# Reshaping an antibody against RsfS

The surface covered by this antibody lay on RsfS, a ribosomal silencing factor from Chloroflexota. It took in an exposed loop bearing an aspartate and a tyrosine, the face of a β-sheet, and a neighbouring helical stretch. The binder was an Fv, the paired variable domains of a heavy and a light chain.

Target sequence: MNFKGSIISIETARSVIDVASEGQASDIVLIDVSNVSDYCDHLIIMTADNNRQIDNLAKKIKEIMWVRGAPIRHIEGEPESGWVLLDQGNLVTHIFSEEKRSMYDLDELWNTGVALVRIQ

Starting Fv: VH: QVKLVQSGAEVKKPGASVKVSCKASGYDITTGRIAWVRQAPGQGLEWIGEIRPKRDVTNYAQKFQGRATMTADTSTSTVYMELSSLRSEDTAVYYCARPSYPGYALAVWGQGTTVTVSS VL: DIQMTQSPSSLSASVGDRVTITCQASQDIKFKLNWYQQKPGKAPKLLIYYTDNLKSGVPSRFSGSGSGTDYTFTISSLQPEDIATYYCQQSRSLPYTFGGGTKVEIK

Modelled complex:
């Protein structure tokens, strides 16, 4: 069954951040983009050191979101590419390698969104 | 499971208008955008414009400004593209497509709607 | 508007050959470059987004690279099913313009 419109709360986003922090992701940012984005209300961005960590983070986030009733609806990208996207509808999580994160122009979203959490 | 299904082929005379529909399923159309792209026979792809249904915001390539109108009916999960003052060079296949975030690459495409403009 | 110059307009190659297609943008597009495959009578299909990221299910013989204004699409070993027209598209600035296309044929 497709869980279109599953409720994504700030509490759900914090759970992702907790998993990311425990999985040793760096530069973790939660951004409220509800007033500027067509696609989601919240954006989580994080950096992983290598492909294995990207894979582990994606799997752990998928597992905890299923347990909490906010399942991942779509996963895009492969860990080997340095960029994996987890789409839960109102919440989108990006896991980047450092190289890929620096390549992408996300400054526009950060400048127009409201950063709620930042963990180095 | 995201799908875009378009209305059927149209034959029009010069000076008329055409309105092509694009029905979305498998997601909430108030999320993201719908873009329109056309392809004249034997020619390349041409970006026409896009609509952001949540805010009813549209952007058109300058070539289509004043002739193209995009609207959304969120109650039927349908987006429309209307092109007025048709000419023979508007003969093309018209595609709707859903851009993906964050790069806005056109990840999902409708099947296309052939519009033929002939006298 | 950002103009996209794609070359060559057509090419013919043997199965197993390496095929290279280029796109040049009229200004820096900061990696926001996508590649599509279109077979006759069908809608285009996204292959590569954001310069070098393969869409799920796309064979690894397809790859992309580039930066700034210059981008490259490569098929490392051409297969019969790769006969198609390929398009680049920039998604840096509206309107999101396409290259002119490259028709790839088997000799």
């Amino acid at each position: 069954m497709n869980f279109k419109g599953s409720i994504i709360s700030i509490e759900t986003a914090r759970s992702v951040i907790d998993v990311a922090s425990e999985g040793q992701a760096s530069d973790i940012v939660l951004i409220d983009v509800s007033n500027v984005s067509d696609y989601c209300d919240h954006l989580i961005i994080m950096t992983a050191d290598n492909n294995r960590q990207i894979d582990n983070l994606a799997k752990k986030i998928k597992e905890i979101m299923w347990v909490r009733g906010a399942p991942i609806r779509h996963i895009e990208g492969e860990p080997e590419s340095g960029w994996v996207l987890l789409d839960q509808g109102n919440l989108v999580t990006h896991i980047f390698s450092e190289e890929k994160r620096s390549m992408y122009d996300l400054d526009e979203l950060w400048n127009t969104g409201v950063a709620l959490v930042r963990i180095q | 499971q995201v799908k875009l299904v378009q209305s059927g082929a149209e034959v029009k005379k010069p000076g008329a208008s055409v309105k092509v529909s694009c029905k979305a399923s498998g997601y909430d159309i108030t999320t993201g955008r719908i873009a329109w792209v056309r392809q004249a026979p034997g020619q390349g792809l041409e970006w026409i414009g896009e609509i952001r249904p949540k805010r009813d915001v549209t952007n058109y390539a300058q070539k289509f400004q004043g002739r193209a109108t995009m609207t959304a009916d969120t109650s039927t999960s349908t987006v429309y593209m209307e092109l007025s003052s048709l000419r023979s060079e508007d003969t093309a296949v018209y595609y709707c497509a859903r851009p993906s975030y964050p790069g806005y690459a056109l990840a999902v495409w409708g099947q296309g709607t052939t519009v033929t403009v002939s006298s | 508007d950002i103009q996209m110059t794609q070359s060559p307009s057509s090419l013919s190659a043997s199965v197993g050959d390496r095929v290279t297609i280029t796109c040049q943008a009229s200004q820096d597009i900061k990696f926001k470059l996508n590649w599509y495959q279109q077979k006759p009578g069908k809608a285009p299909k996204l292959l590569i987004y954001y310069t070098d990221n393969l869409k799920s299910g796309v064979p690894s013989r397809f790859s992309g690279s580039g930066s700034g204004t210059d981008y490259t699409f490569t098929i490392s070993s051409l297969q019969p099913e790769d006969i198609a027209t390929y398009y680049c598209q920039q998604s840096r600035s509206l309107p999101y313009t396409f290259g002119g296309g490259t028709k790839v044929e088997i000799k």

Residues are numbered sequentially along each chain, without an antibody numbering scheme. All structures and binding changes here came from a model's predictions of each complex, and none was measured.

At the start, the heavy chain met the target loop around D38 and Y39 and reached its CDR-H3 loop onto the sheet. The light chain covered target E76, W83 and the helix from K100 to Y104. Each candidate was built on the current lead, initially the starting Fv, and compared with it.

## Heavy-chain Y27→Q/P99→L, light-chain L54→T

Heavy-chain P99 made a backbone hydrogen bond to target Y39, while Y27 had no steady contact. Light-chain L54 grazed target E76.

The substitutions were predicted to be advantageous, and this candidate became the current lead. L99 kept the backbone bond, and Q27 and T54 remained peripheral. Heavy-chain Y101 gained packing against target L85 and a hydrogen bond to H94. Removing the rigid proline may have let CDR-H3 settle better, though its contribution was not isolated.

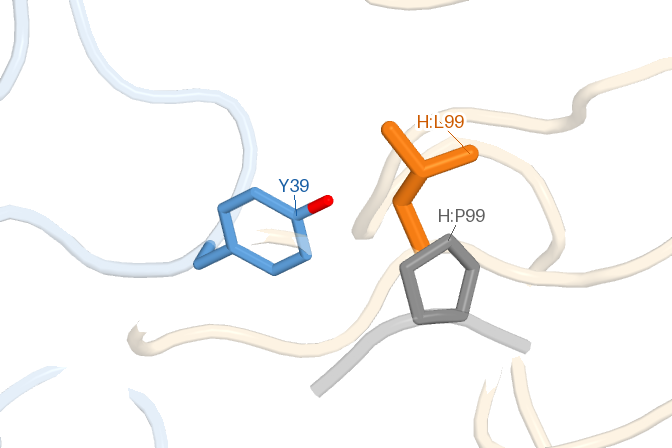
Heavy-chain P99→L beside target Y39, with the old side chain gray, the new one orange and the target blue. Here and below, any dashes link polar atoms that lie close in one sampled model; the text follows the consensus of the predictions, so the two can differ.

## Heavy-chain T30→S/L99→Y, light-chain R92→M

Heavy-chain T30 brushed target D38, and L99 held the backbone bond to Y39. Light-chain R92 made no lasting contact.

Predicted binding was weaker. None of the new residues engaged the target steadily, and heavy-chain G32, R33 and R55 each lost a contact with the target loop. A bulky ring at position 99 may have pushed that loop out of register.

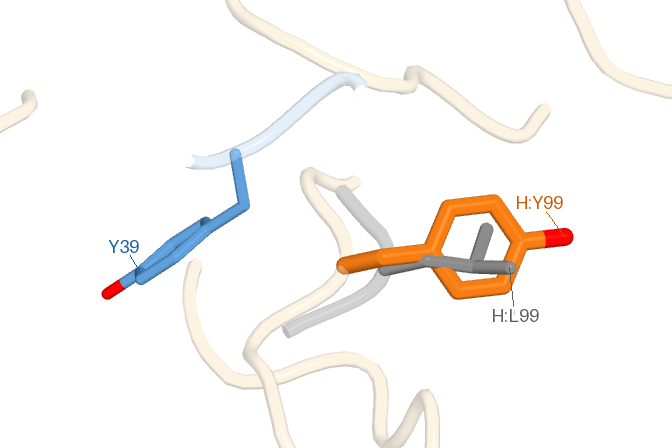
Heavy-chain L99→Y near target Y39.

## Heavy-chain R55→S, light-chain Y49→H/R92→G

Heavy-chain R55 hydrogen-bonded to the backbone of target S34 and S37 and lay against N35 and V36. Light-chain Y49 rested on target E76 and W83, while R92 had no regular partner.

This was a much poorer predicted binder. S55 only grazed target D38, H49 kept W83 alone, and G92 stayed unengaged. Heavy-chain Y101 also lost target L85 and H94. Shrinking two contact residues probably left too much surface uncovered.

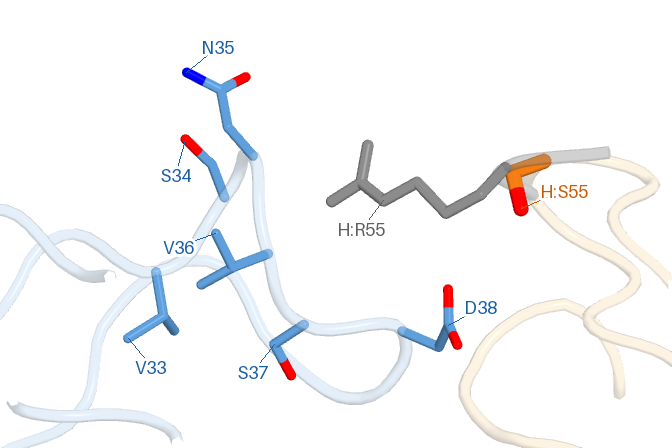
Heavy-chain R55→S beside target residues V33 to D38.

## Heavy-chain L99→M, light-chain R92→Q

Heavy-chain L99 contributed its backbone bond to target Y39, and light-chain R92 had no steady contact.

The pair was predicted to be tolerated, with essentially no change, so the current lead stayed. M99 preserved the bond and Q92 found no partner. Light-chain N53 gained a hydrogen bond to target K100, while Y49 lost its packing on E76. Methionine, flexible and close to leucine in size, apparently fitted about as well.

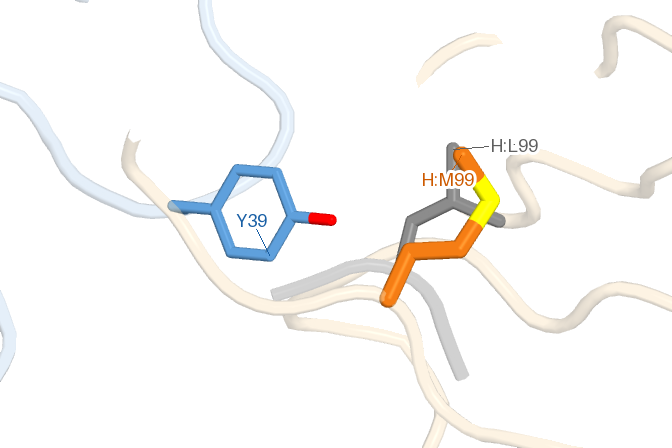
Heavy-chain L99→M next to target Y39.

## Heavy-chain R55→Y/S100→D

Heavy-chain R55 ran along target S34 to S37, and S100 sat at the edge of Y39.

These substitutions were expected to hurt. Y55 nevertheless packed along the target loop and hydrogen-bonded to its backbone, while D100 still only brushed Y39. Heavy-chain Y101 lost its contacts with target L85 and H94. The new charge next door may have disturbed it, although the tyrosine could also have been responsible.

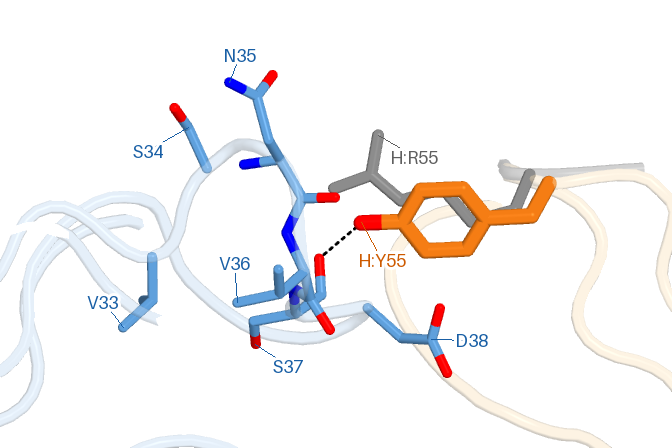
Heavy-chain R55→Y along target residues V33 to D38.

## Light-chain K32→F/S56→G

Light-chain K32 had no consistent contact, whereas S56 made a backbone hydrogen bond to target E76.

The changes were predicted to destabilize the complex greatly. F32 found no partner, G56 lost the bond and merely skimmed target E78, and heavy-chain R55 slipped off target N35. Glycine may have loosened its loop, but these small contact changes did not explain so large an effect.

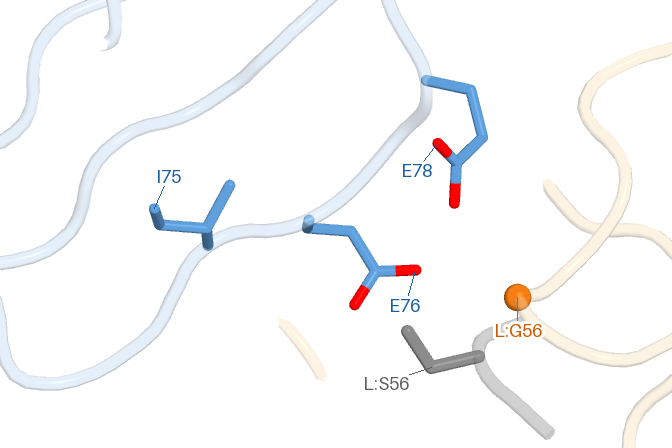
Light-chain S56→G near target I75, E76 and E78.

## Heavy-chain R55→F, light-chain Y50→F

Heavy-chain R55 bound the target loop through both backbone hydrogen bonds and packing. Light-chain Y50 lay against target W83 and Y104, with hydrogen bonds to Y104 and the backbone of D105.

Predicted binding was stronger, making this the current lead. F55 covered target N35 through D38, and neighbouring heavy-chain K54 picked up a bond to the backbone of S34. F50 retained only its packing on target Y104. A broad ring seemed to suit position 55, with the lysine taking over some of arginine's polar role. The tyrosine tried there had come with a different companion substitution, so the two rings could not be compared directly.

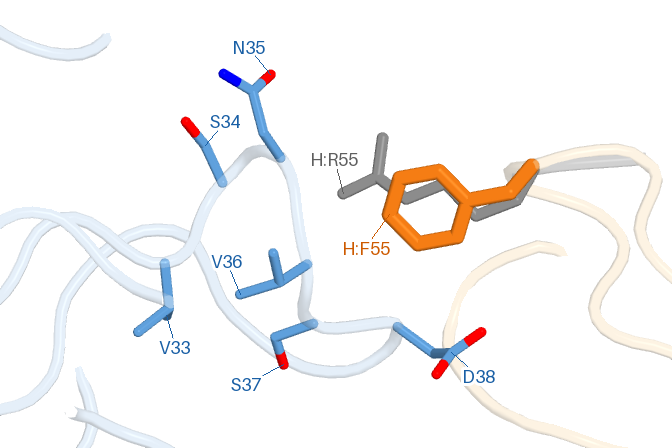
Heavy-chain R55→F against target residues V33 to D38.

## Heavy-chain T31→S, light-chain D52→W

Heavy-chain T31 lightly touched target D38 and Y39. Light-chain D52 formed a salt bridge with target K100.

The combination was predicted to stabilize the complex and was carried forward. S31 behaved much as threonine had. W52 spread across target K100, M103 and Y104, and light-chain F50 gained M103. An exposed salt bridge competes with water, so covering the helix's nonpolar surface, including the lysine's hydrocarbon stem, was plausibly worth more.

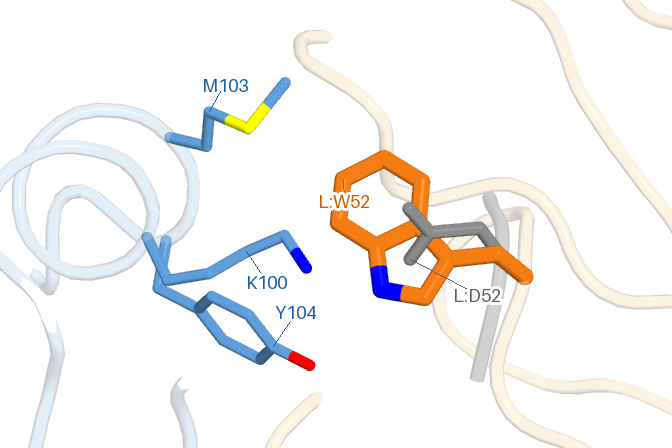
Light-chain D52→W with target K100, M103 and Y104.

## Heavy-chain T30→Q/R52→Y/Y101→F

In the heavy chain, T30 grazed target D38, while R52 formed a salt bridge with it and bonded to the backbone of V36. Y101 nestled among target Y39, L85, H94 and L109, hydrogen-bonding to H94.

The set was predicted to be severely damaging. The model could not place the Fv reliably, so no new contacts could be read. Losing both the arginine's charge and the tyrosine's hydroxyl may have released two anchors at once.

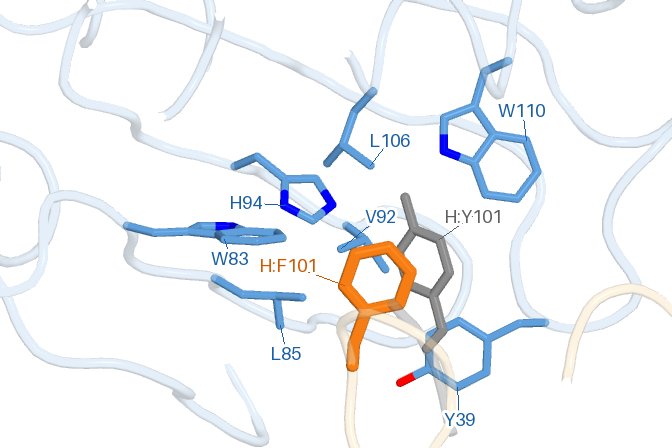
Heavy-chain Y101→F among target Y39, W83, L85, V92, H94, L106 and W110.

## Heavy-chain R52→E/S100→T/Y101→G

Heavy-chain R52 paired with target D38, S100 brushed Y39, and Y101 occupied the hydrophobic pocket beside H94.

Predicted binding was far weaker, and the arrangement of the complex was uncertain. Glutamate would face the like charge of target D38, while glycine would leave the pocket empty. Either could account for the result.

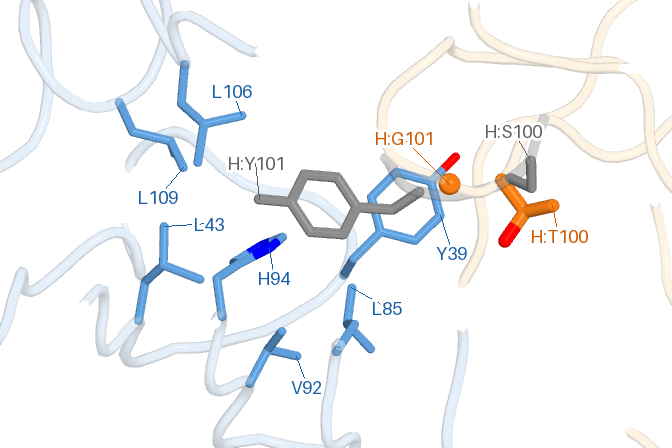
Heavy-chain S100→T/Y101→G, overlaid on the current lead's pose, near target Y39, L43, L85 and H94.

## Heavy-chain R33→T/S100→G

Heavy-chain R33 lay on target D38 and Y39, made salt bridges with D38 and E108, and had a backbone bond to Y39. S100 had only slight contact with Y39.

These changes were expected to hurt considerably. T33 managed just a hydrogen bond to target D38, G100 remained marginal, and heavy-chain G32 lost its backbone bond to D38. Threonine was probably too short to replace arginine's reach, and glycine may have made CDR-H3 more mobile.

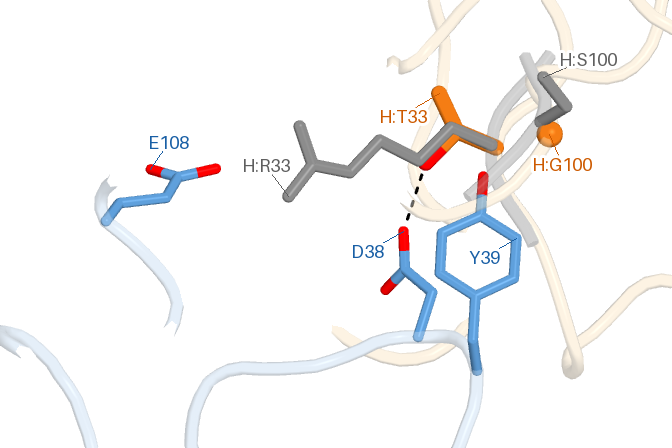
Heavy-chain R33→T/S100→G near target D38, Y39 and E108.

## Heavy-chain D28→T/Y104→F, light-chain K55→E

Heavy-chain Y104 packed against target Y39 and hydrogen-bonded to E108. Neither heavy-chain D28 nor light-chain K55 had a steady contact in the current lead.

This candidate was a better predicted binder and took over as the current lead. F104 touched target Y39 and L109, while heavy-chain Y101 gained packing on L43 and W110 and a hydrogen bond to W110. T28 stayed unengaged. The improved hydrophobic fit apparently outweighed two possible costs: E55 sat near the like-charged target E76, and heavy-chain R33 lost its salt bridge with D38.

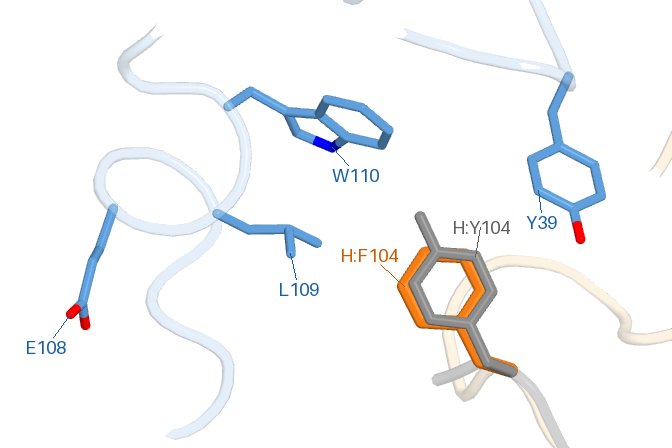
Heavy-chain Y104→F beside target Y39, E108, L109 and W110.

## Heavy-chain R33→I/F104→M

Heavy-chain R33 still rested on target D38 and Y39, and F104 on Y39 and L109.

The pair was predicted to destabilize the complex sharply, leaving no dependable binding geometry. Both residues had flanked target Y39, and a short branched side chain together with a flexible methionine may have failed to enclose it.

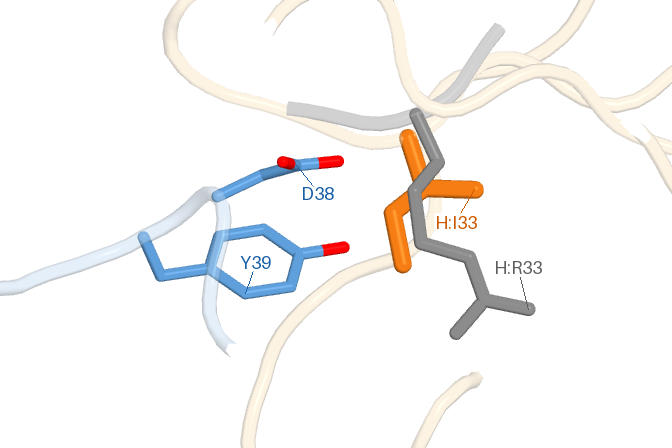
Heavy-chain R33→I near target D38 and Y39.

## Heavy-chain S31→D/Y101→F

Heavy-chain S31 skimmed target D38 and Y39. Y101 packed among target Y39, L43, L85, H94 and W110, with hydrogen bonds to the last two.

A far poorer predicted binder resulted, with no trustworthy pose. Phenylalanine lacks the hydroxyl that likely made those bonds, but aspartate near target D38 could also have been repulsive.

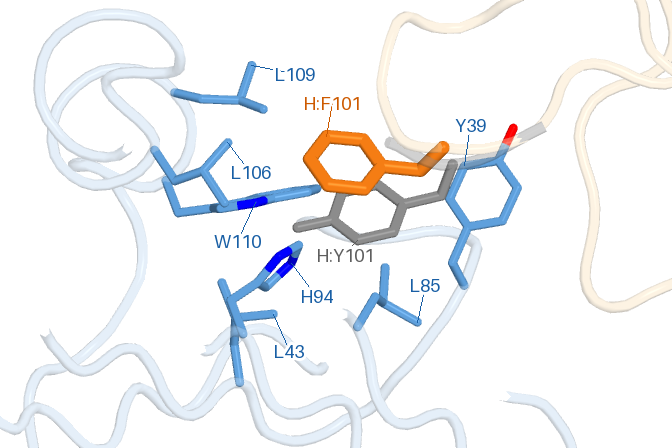
Heavy-chain S31 candidate's Y101→F, overlaid on the current lead's pose, among target Y39, L43, L85, H94 and W110.

## Heavy-chain Y101→W, light-chain F50→Y

Heavy-chain Y101 filled the pocket and bonded to target H94 and W110. Light-chain F50 lay against target M103 and Y104.

The substitutions were predicted to be highly damaging, and the Fv's placement was unresolved. Tyrosine at light-chain position 50 had been compatible with a defined complex earlier, so suspicion fell mainly on the tryptophan, which was perhaps too large for the pocket.

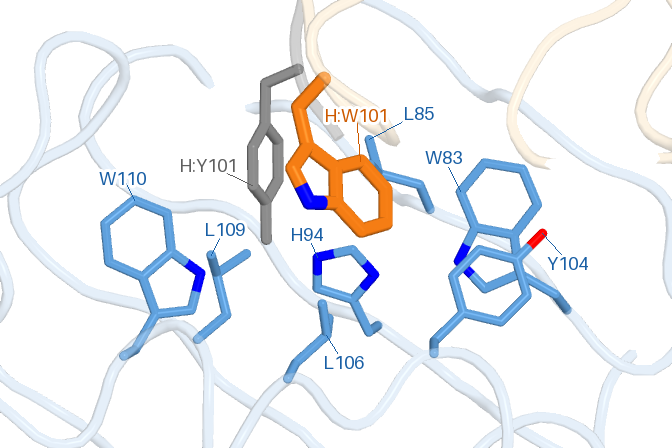
Heavy-chain Y101→W, overlaid on the current lead's pose, near target W83, L85, H94 and W110.

## Heavy-chain G32→K/R52→E

Heavy-chain G32 sat close to target D38 and Y39, with little direct contact. R52 held D38 and the backbone of V36.

Predicted binding fell steeply, and the model settled on no convincing complex. Reversing the charge opposite target D38 was a likely cause, and lysine may also have crowded the space glycine had left.

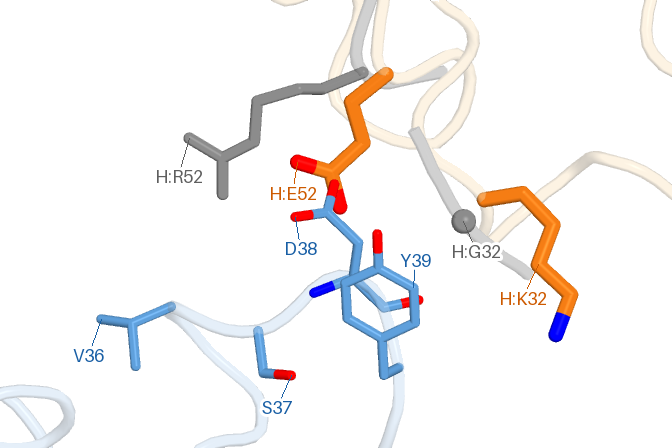
Heavy-chain G32→K/R52→E, overlaid on the current lead's pose, beside target V36 to Y39.

## The final design and what RsfS favors

The best design was the candidate that introduced heavy-chain D28→T/Y104→F and light-chain K55→E. It also inherited heavy-chain Y27→Q/T31→S/R55→F/P99→L and light-chain Y50→F/D52→W/L54→T. Its predicted binding was far stronger than that of the starting Fv, and its interface was modelled with confidence.

Final Fv: VH: QVKLVQSGAEVKKPGASVKVSCKASGQTITSGRIAWVRQAPGQGLEWIGEIRPKFDVTNYAQKFQGRATMTADTSTSTVYMELSSLRSEDTAVYYCARLSYPGFALAVWGQGTTVTVSS VL: DIQMTQSPSSLSASVGDRVTITCQASQDIKFKLNWYQQKPGKAPKLLIYFTWNTESGVPSRFSGSGSGTDYTFTISSLQPEDIATYYCQQSRSLPYTFGGGTKVEIK

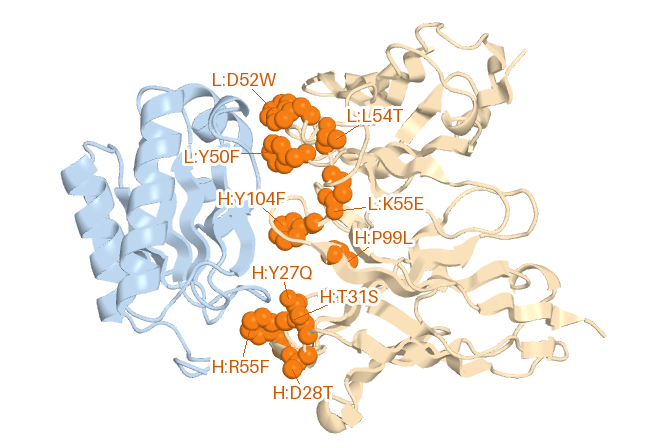
The final complex, with the target pale blue, the Fv pale orange and side chains that differ from the start shown as orange spheres.

Because substitutions always came in groups, the preferences at individual positions remained inferences. At the centre, the predictions favored tyrosine at heavy-chain 101, packing in the pocket and hydrogen-bonding to target H94 and W110, with P102 beside it on the sheet. Every candidate that replaced this tyrosine lost a defined pose.

Around target D38 and Y39, they favored heavy-chain R52 for its positive charge and R33 for its long side chain, along with phenylalanines at 55 and 104 and leucine or methionine at 99. On the light chain, they favored F50 and W52 over the target helix, and Y49 against E76 and W83.

The predictions argued against acidic residues facing target D38, short side chains at heavy-chain 33 or 55, a bulky ring at 99, and new glycines in the contacting loops. Giving up a polar contact appeared acceptable when closer packing took its place.